Designing a minibinder for a DUF7698 domain-containing protein

The target is a DUF7698 domain-containing protein from Eubacteriales.

Target sequence: MKNHFEALYQRHTELKARFQTAKAANDTEAMEQVRAERKALDESIEAEGSAFARIYDLYESAKDRGNEHIDICECYDYRDEGSLITCLRELGIEAFTFSSRWSSAVESAWTFTKLGCTLMGMVEINSQTTNWDGDGYEKCHAYLFKIQ

Starting binder sequence: SREERVERFARRIASLFEEEGYSPREIYRHFPEEDYEELSVPYLRSARDEGDEAAERLLEEAEEVRDRGGEARRRFVISFIEAAVDLEERRRAR

Predicted starting complex, target first:
């Protein structure tokens, strides 16, 4: 499963680069071709299933930010933790981080333990917030969970 | 104002599509869920009031989706992004 996600990420990276090359050349036909290919790739991801597509979004974010593990942000759907954990197990994902600034984050973290995840401790990760210089990401704290 | 925030939000969505070539799925990742929760329905209401049929259909879907899981909400938001890109493109052409 890691190789599948990595291939998708590589493909998206190539498409982003092709778009910028086409834009720099004012090649609108090439730009539209890249848009069509990005759309088709995304449709294939969605066709794998919504849970698969959600996990890929998190994988892509982790790769973009240089995080070792996918980070599960509570805001995307804390009411559906069971489905999420089931999907992660099926994909063979063994660990994730959980960051949140909302009061319900404590309840979600407890829910993960009740679903069979082990809290390994608190780690520092790169958040989705860019730093002041715009060349990196602000750090935040997240719980590290192992799925067993 | 709320109206100004909604217009800025839609303009940023359209810009990511036009200037960076991002797909709606990729655009979805660029904003926190709070933005979609606060601003998507007001945008769609404004568009419906201008006669946009896609906005009307999405407004009906929004009520249905509110109580469903995050998979349904994600799909709804991606559909909202598609509609916003289309409408902002038409508005720009005027």
């Amino acid at each position: 499963m890691k190789n599948h996600f990595e291939a998708l990420y590589q493909r998206h990276t190539e498409l982003k680069a092709r778009f910028q090359t086409a834009k720099a050349a004012n090649d609108t036909e090439a730009m539209e071709q890249v848009r069509a290919e990005r759309k088709a790739l995304d449709e294939s991801i969605e066709a794998e299933g919504s849970a698969f597509a959600r996990i890929y979004d998190l994988y892509e974010s982790a790769k973009d930010r240089g995080n070792e593990h996918i980070d599960i942000c509570e805001c995307y759907d804390y009411r559906d933790e069971g489905s999420l954990i089931t999907c992660l197990r099926e994909l063979g994902i063994e660990a994730f981080t959980f960051s949140s600034r909302w009061s319900s984050a404590v309840e979600s973290a407890w829910t993960f333990t009740k679903l069979g995840c082990t809290l390994m401790g608190m780690v520092e990760i790169n958040s989705q917030t860019t730093n002041w210089d715009g060349d990196g990401y602000e750090k935040c704290h997240a719980y590290l969970f192992k799925i067993q | 104002s709320r109206e100004e925030r909604v217009e800025r939000f839609a303009r940023r969505i359209a810009s990511l599509f036009e200037e960076e070539g991002y797909s709606p799925r990729e655009i979805y990742r660029h904003f926190p869920e709070e933005d979609y929760e606060e601003l998507s329905v007001p945008y769609l209401r404004s568009a419906r009031d201008e006669g946009d049929e896609a906005a009307e259909r999405l407004l009906e879907e929004a009520e249905e989706v509110r109580d469903r899981g995050g998979e349904a909400r994600r799909r709804f938001v991606i559909s909202f992004i598609e509609a916003a890109v289309d409408l902002e493109e038409r508005r720009r052409a005027r």

Every structure and effect described here comes from computational prediction, judged at the binding interface, and none has been measured.

1. What does R73K do to the binder, whose Arg73 forms a salt bridge with target Asp77 while lying near target Arg79? Predicted binding is essentially unchanged, and the substitution is not kept. Lysine preserves the salt bridge and no longer sits close to Arg79, so either positive side chain seems able to serve here.

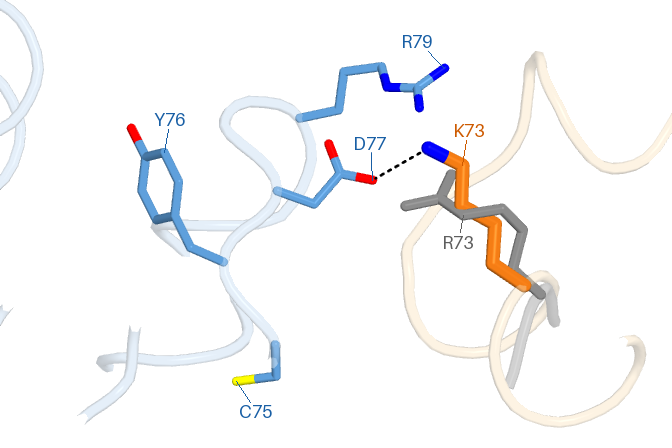
R73K near target Asp77 and Arg79, with the old side chain in gray, the new one in orange and target residues in blue. In every panel, a dashed line is a polar contact in that particular model; the description keeps to bonds found in a majority of the models.

2. How does the binder fare with F17Y and E71D together? Its Phe17 rests against target Arg35, while its Glu71 lies on target Ser50 and Arg54 and hydrogen-bonds to the Ala51 backbone. This mutant is predicted to bind more weakly. Tyr17 stays on Arg35 and adds a backbone hydrogen bond, but Asp71 keeps only Ser50. The shorter reach of aspartate may matter, though either substitution could be responsible.

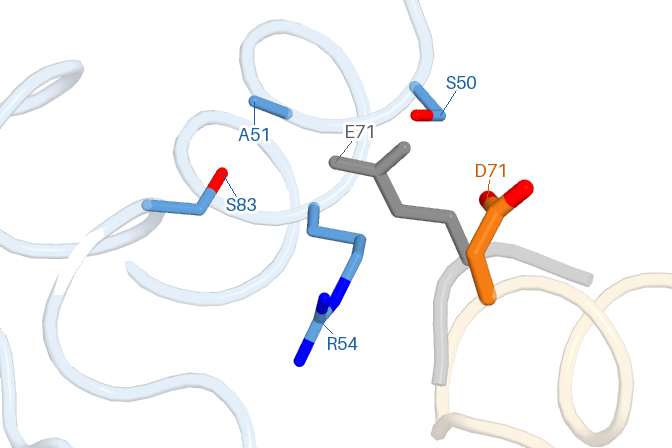
E71D with target Ser50, Ala51 and Arg54.

3. What follows from E34G and R75Q, given that binder Glu34 only grazes target Trp102 and binder Arg75 hydrogen-bonds to target Ser50? The pair is predicted to be damaging. Gly34 has no lasting contact, and Gln75 gives up Ser50 for a faint touch on target Glu46. Glycine tends to destabilize helices and here falls in the binder's third, which could account for the loss, but the two effects are not separated.

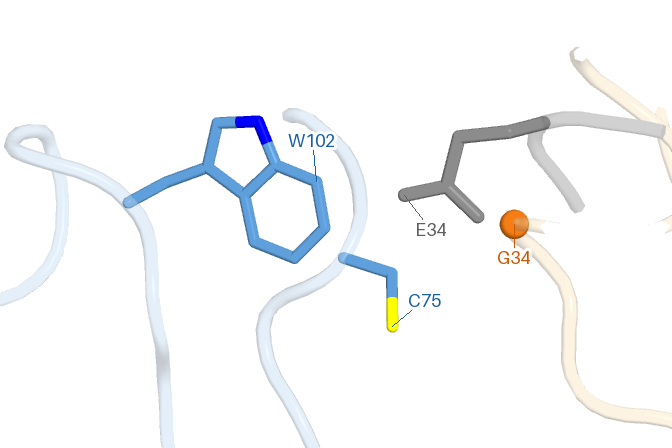
E34G with target Cys75 and Trp102.

4. And if R75Q is paired with E18D? Binder Glu18 holds target Arg35 through a salt bridge and a backbone hydrogen bond, and Arg75 bonds to target Ser50. Weaker binding is predicted. Asp18 merely brushes target Phe19 and Arg35, and Gln75 again hardly reaches Glu46. Aspartate keeps the negative charge but appears too short to preserve the bridge, a plausible contributor to the decline.

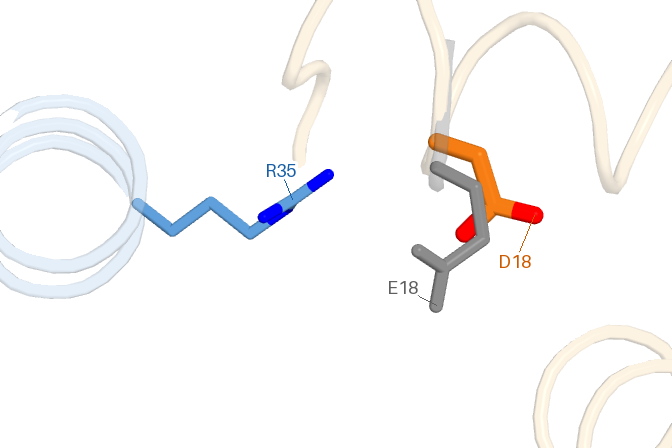
E18D with target Arg35.

5. What happens with R25V and E26V in the binder's second helix? Arg25 forms salt bridges with target Asp42, Asp57 and Glu60, hydrogen-bonds to His12 and leans on Asp42 and Tyr56. Binder Glu26 pairs with target Arg38, though it also sits near the like charges of Asp42 and Glu60. The mutant is predicted to bind far more weakly, and the model finds no reliable way to place it on the target. Small, nonpolar valines cannot replace this charged network. Losing Arg25 from the acidic cluster is probably much of the cause, although it is not changed alone.

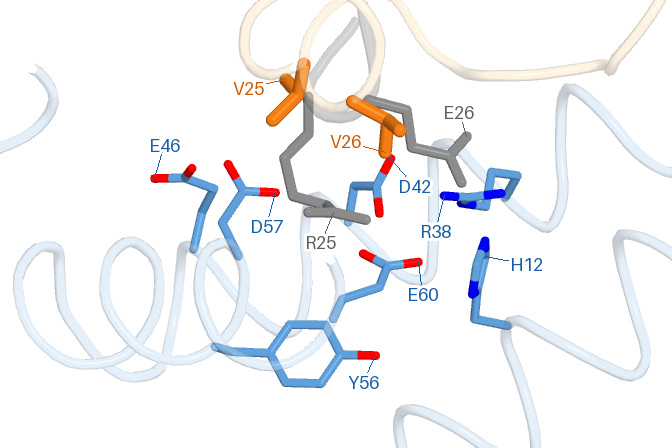
R25V and E26V with target His12, Arg38, Asp42, Tyr56, Asp57 and Glu60.

6. What comes of E18M and E33L, when binder Glu18 is paired with target Arg35 and binder Glu33 has no regular partner? The combination is predicted to be damaging. Met18 retains the backbone hydrogen bond but cannot form the salt bridge, and Leu33 only skims target Gln128. Binder Glu20 also loses its backbone bond to target Arg38. As with E18D, losing the Arg35 bridge accompanies a decline, which suggests it is useful at this stage.

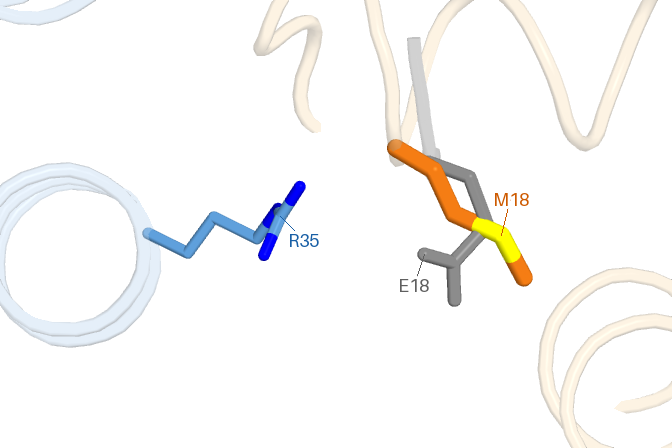
E18M with target Arg35.

7. What is the effect of G69R, in a binder loop where the glycine just brushes target Asp77? It is predicted to be tolerated, without an advantage, and is not carried forward. Arg69 settles against target Cys75, Tyr76 and Asp77, and binder Arg68 gains a salt bridge to Asp77. However, Arg68 also approaches the positive target Arg79, and binder Gly70 loses its backbone bond to Asp77. The gains and losses may simply cancel.

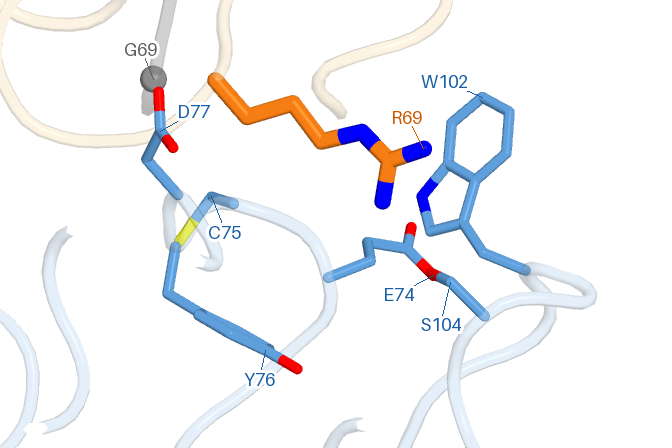
G69R, with the old binder laid onto the new pose, beside target Cys75, Tyr76 and Asp77.

8. How does F17A change things, in the binder's first helix where the phenyl ring lies against target Arg35? The mutant is predicted to bind more weakly. Ala17 scarcely reaches Arg35, and binder Glu71 slips away from target Arg54. Since this substitution stands alone, it points to a role for the ring, probably as a broad surface for the long arginine side chain to rest on.

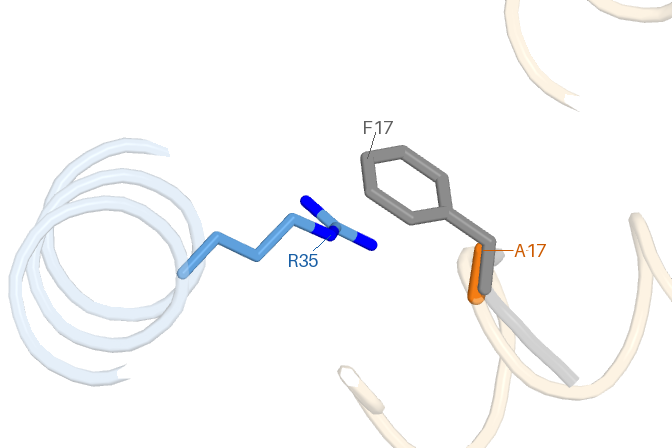
F17A with target Arg35.

9. What about R74E, in the binder's fifth helix? Arg74 bridges target Glu46 and Asp57 and lies against Ala53 and Arg54. This substitution is predicted to be severely damaging, leaving no trustworthy arrangement of the complex. Reversing the charge would put a carboxylate between acidic target residues, likely turning attraction into repulsion.

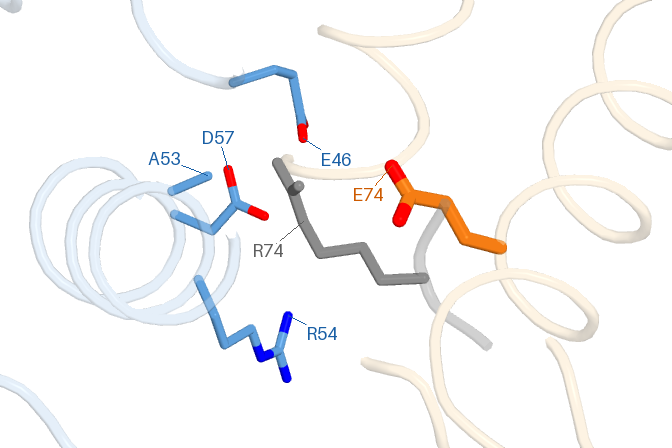
R74E with target Glu46, Ala53, Arg54 and Asp57.

10. Where do E20I and R73V leave the binder? Glu20 hydrogen-bonds to target Gln20 and, through the backbone, to Arg38, while Arg73 pairs with target Asp77 near Arg79. The pair is predicted to be tolerated, but brings no gain and is set aside. Ile20 makes a backbone bond to Gln20, Val73 has no stable contact, and binder Glu26 picks up a salt bridge to target Lys16. Neither original side chain looks essential, though the new bridge may mask a cost.

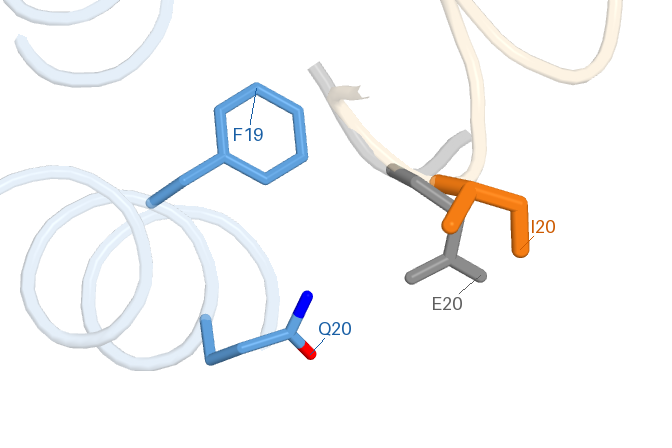
E20I with target Phe19 and Gln20.

11. What results when F17Y is combined with L87I? Binder Phe17 lies on target Arg35, and binder Leu87 makes no sustained contact with the target. Binding is predicted to weaken. Tyr17 again rests on Arg35 and adds a backbone bond, Ile87 stays out of the interface, and binder Arg74 loses touch with target Ala53. The contacts offer no clear explanation. Both mutants with Tyr17 do worse, which casts suspicion on the added hydroxyl without proving it harmful.

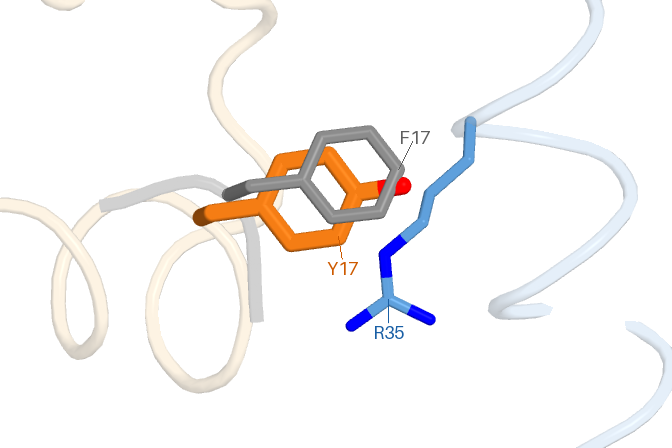
F17Y with target Arg35.

12. How do E71I and I78R play out, with binder Glu71 touching target Ser50, Ala51 and Arg54, and binder Ile78 only grazing target Glu46? Predicted binding stays about level, so the starting binder remains the best design so far. Ile71 keeps only Ser50, while Arg78 forms a salt bridge with Glu46. That bridge may make up for contacts lost at position 71 and for the lost backbone bond between binder Gly70 and target Asp77.

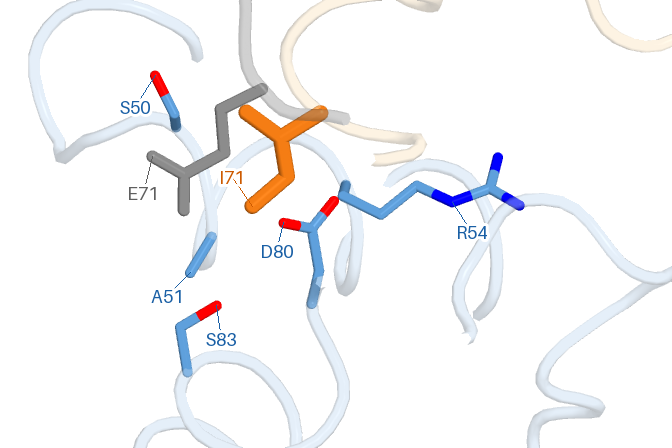
E71I with target Ser50, Ala51 and Arg54.

13. What do E33N and E71N bring? Binder Glu33 has no regular partner, and binder Glu71 again starts out against target Ser50, Ala51 and Arg54. This mutant is predicted to bind more tightly and becomes the best design so far. Asn33 also lacks a steady contact, whereas Asn71 stays on Ser50 and hydrogen-bonds to Arg54, which neither aspartate nor isoleucine does. That bond may help, as may shedding negative charge near a largely acidic surface, but neither substitution can be credited alone.

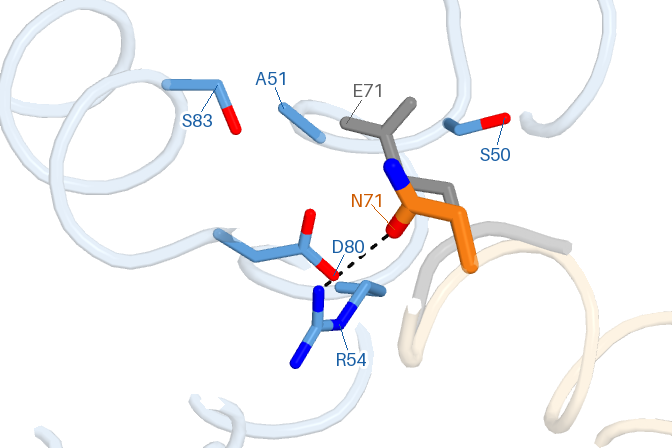
E71N with target Ser50, Ala51 and Arg54.

14. What happens when E19Y and S23R are added to that design? Binder Glu19 holds target Lys23 by a salt bridge and a backbone bond, and binder Ser23 hydrogen-bonds to target Asp42. The pair is predicted to be damaging and is dropped. Tyr19 barely meets target Phe19 and Lys23. Arg23 bridges target Asp42 and Glu60, bonds to His12 and touches Leu41, but presses against the positive Arg38, while binder Glu20 loses its bonds to Gln20 and Arg38. Crowding, repulsion and the loss of Glu19's grip may outweigh the new contacts.

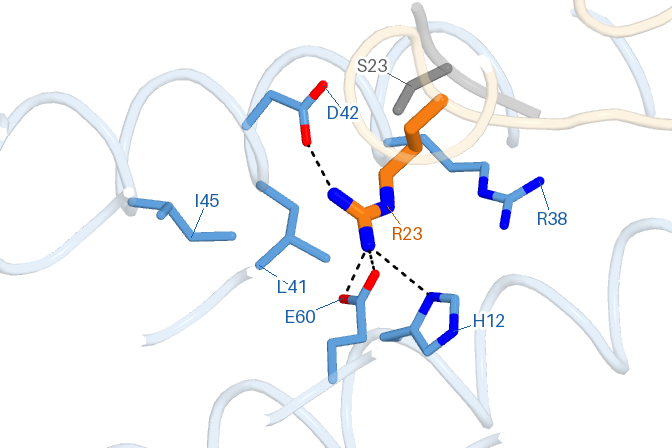
S23R with target His12, Arg38, Leu41, Asp42 and Glu60.

15. How does the binder respond to R29I and R75Q? In the best design so far, Arg29 lies on target Asp57 and Glu60, bridges Glu60 and Asp64 and bonds to Ser61, while Arg75 only brushes target Ser50. Tighter binding is predicted, and both substitutions are kept. Ile29 fits against Asp57, Glu60 and Ser61, with a backbone bond to target Gln128. Gln75 now hydrogen-bonds to Glu46, and binder Tyr22 settles on target Lys16. Close packing seems able to replace Arg29's salt bridges. R75Q also appears in two weaker mutants, where it lacks the Glu46 bond, so its value may depend on its surroundings.

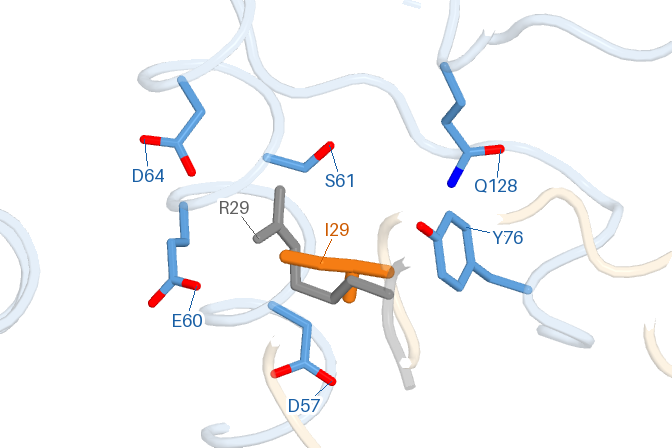
R29I with target Asp57, Glu60, Ser61, Asp64 and Gln128.

16. What does V77L do, at a site in the binder's fifth helix with no lasting target contact? It is predicted to be advantageous and is kept. Leu77 makes no lasting contact either, and binder Asn33 loses a contact with target Cys75, so the interface does not explain the gain. Leucine generally suits helices better than valine and might steady the one carrying Arg74.

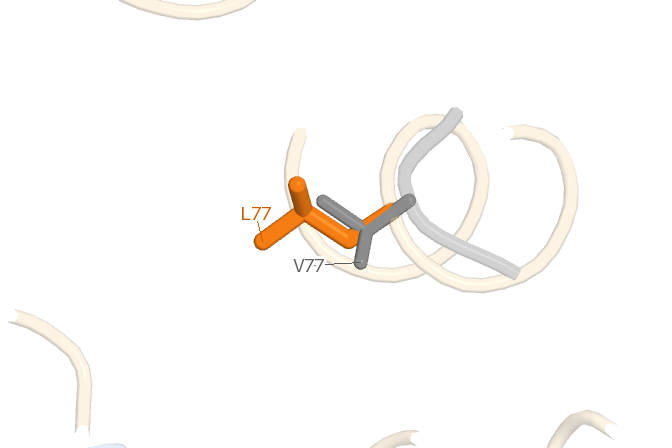
V77L, with no target residue close enough to be drawn.

The best design overall carries R29I, E33N, E71N, R75Q and V77L. It is predicted to bind far more tightly than the starting binder, with a confidently modelled interface.

Final binder sequence: SREERVERFARRIASLFEEEGYSPREIYIHFPNEDYEELSVPYLRSARDEGDEAAERLLEEAEEVRDRGGNARRQFLISFIEAAVDLEERRRAR

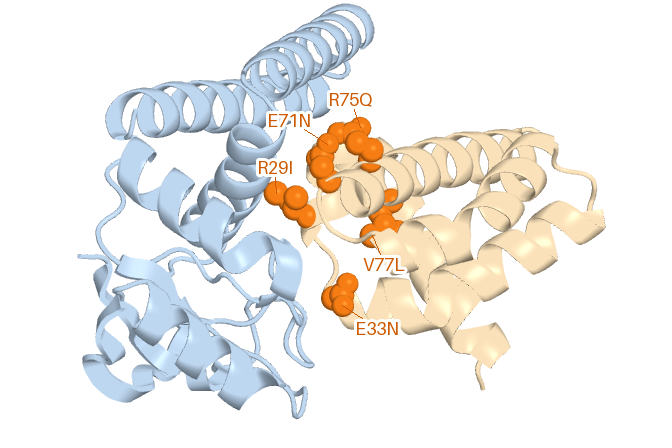
The whole final complex, with the target in pale blue, the binder in pale orange and side chains that differ from the start as orange spheres.

What does this target want from a binder? Above all, the predictions favor positive side chains reaching into its acidic helical surface: binder Arg74 between target Glu46 and Asp57, and binder Arg25 among Asp42, Asp57 and Glu60. Along the target's basic edge, they favor phenylalanine at binder position 17 against Arg35, and glutamates at 19 and 26 facing Lys23 and Arg38. Small, polar Ser23 suits target Asp42. Glu18 is also worth keeping, although its Arg35 bridge is no longer steady in the final model.

Around these anchors, the favored design has a nonpolar residue at binder position 29, neutral amides at 33, 71 and 75, and leucine at 77, with only the leucine tested alone. Positions 20, 69, 73 and 78 appear more forgiving. The predictions argue against reversing the charge at 74, replacing 25 and 26 with small nonpolar residues, or removing the ring at 17. Less firmly, they discourage tyrosine at 17, glycine at 34 and a bulky positive residue at 23 beside target Arg38.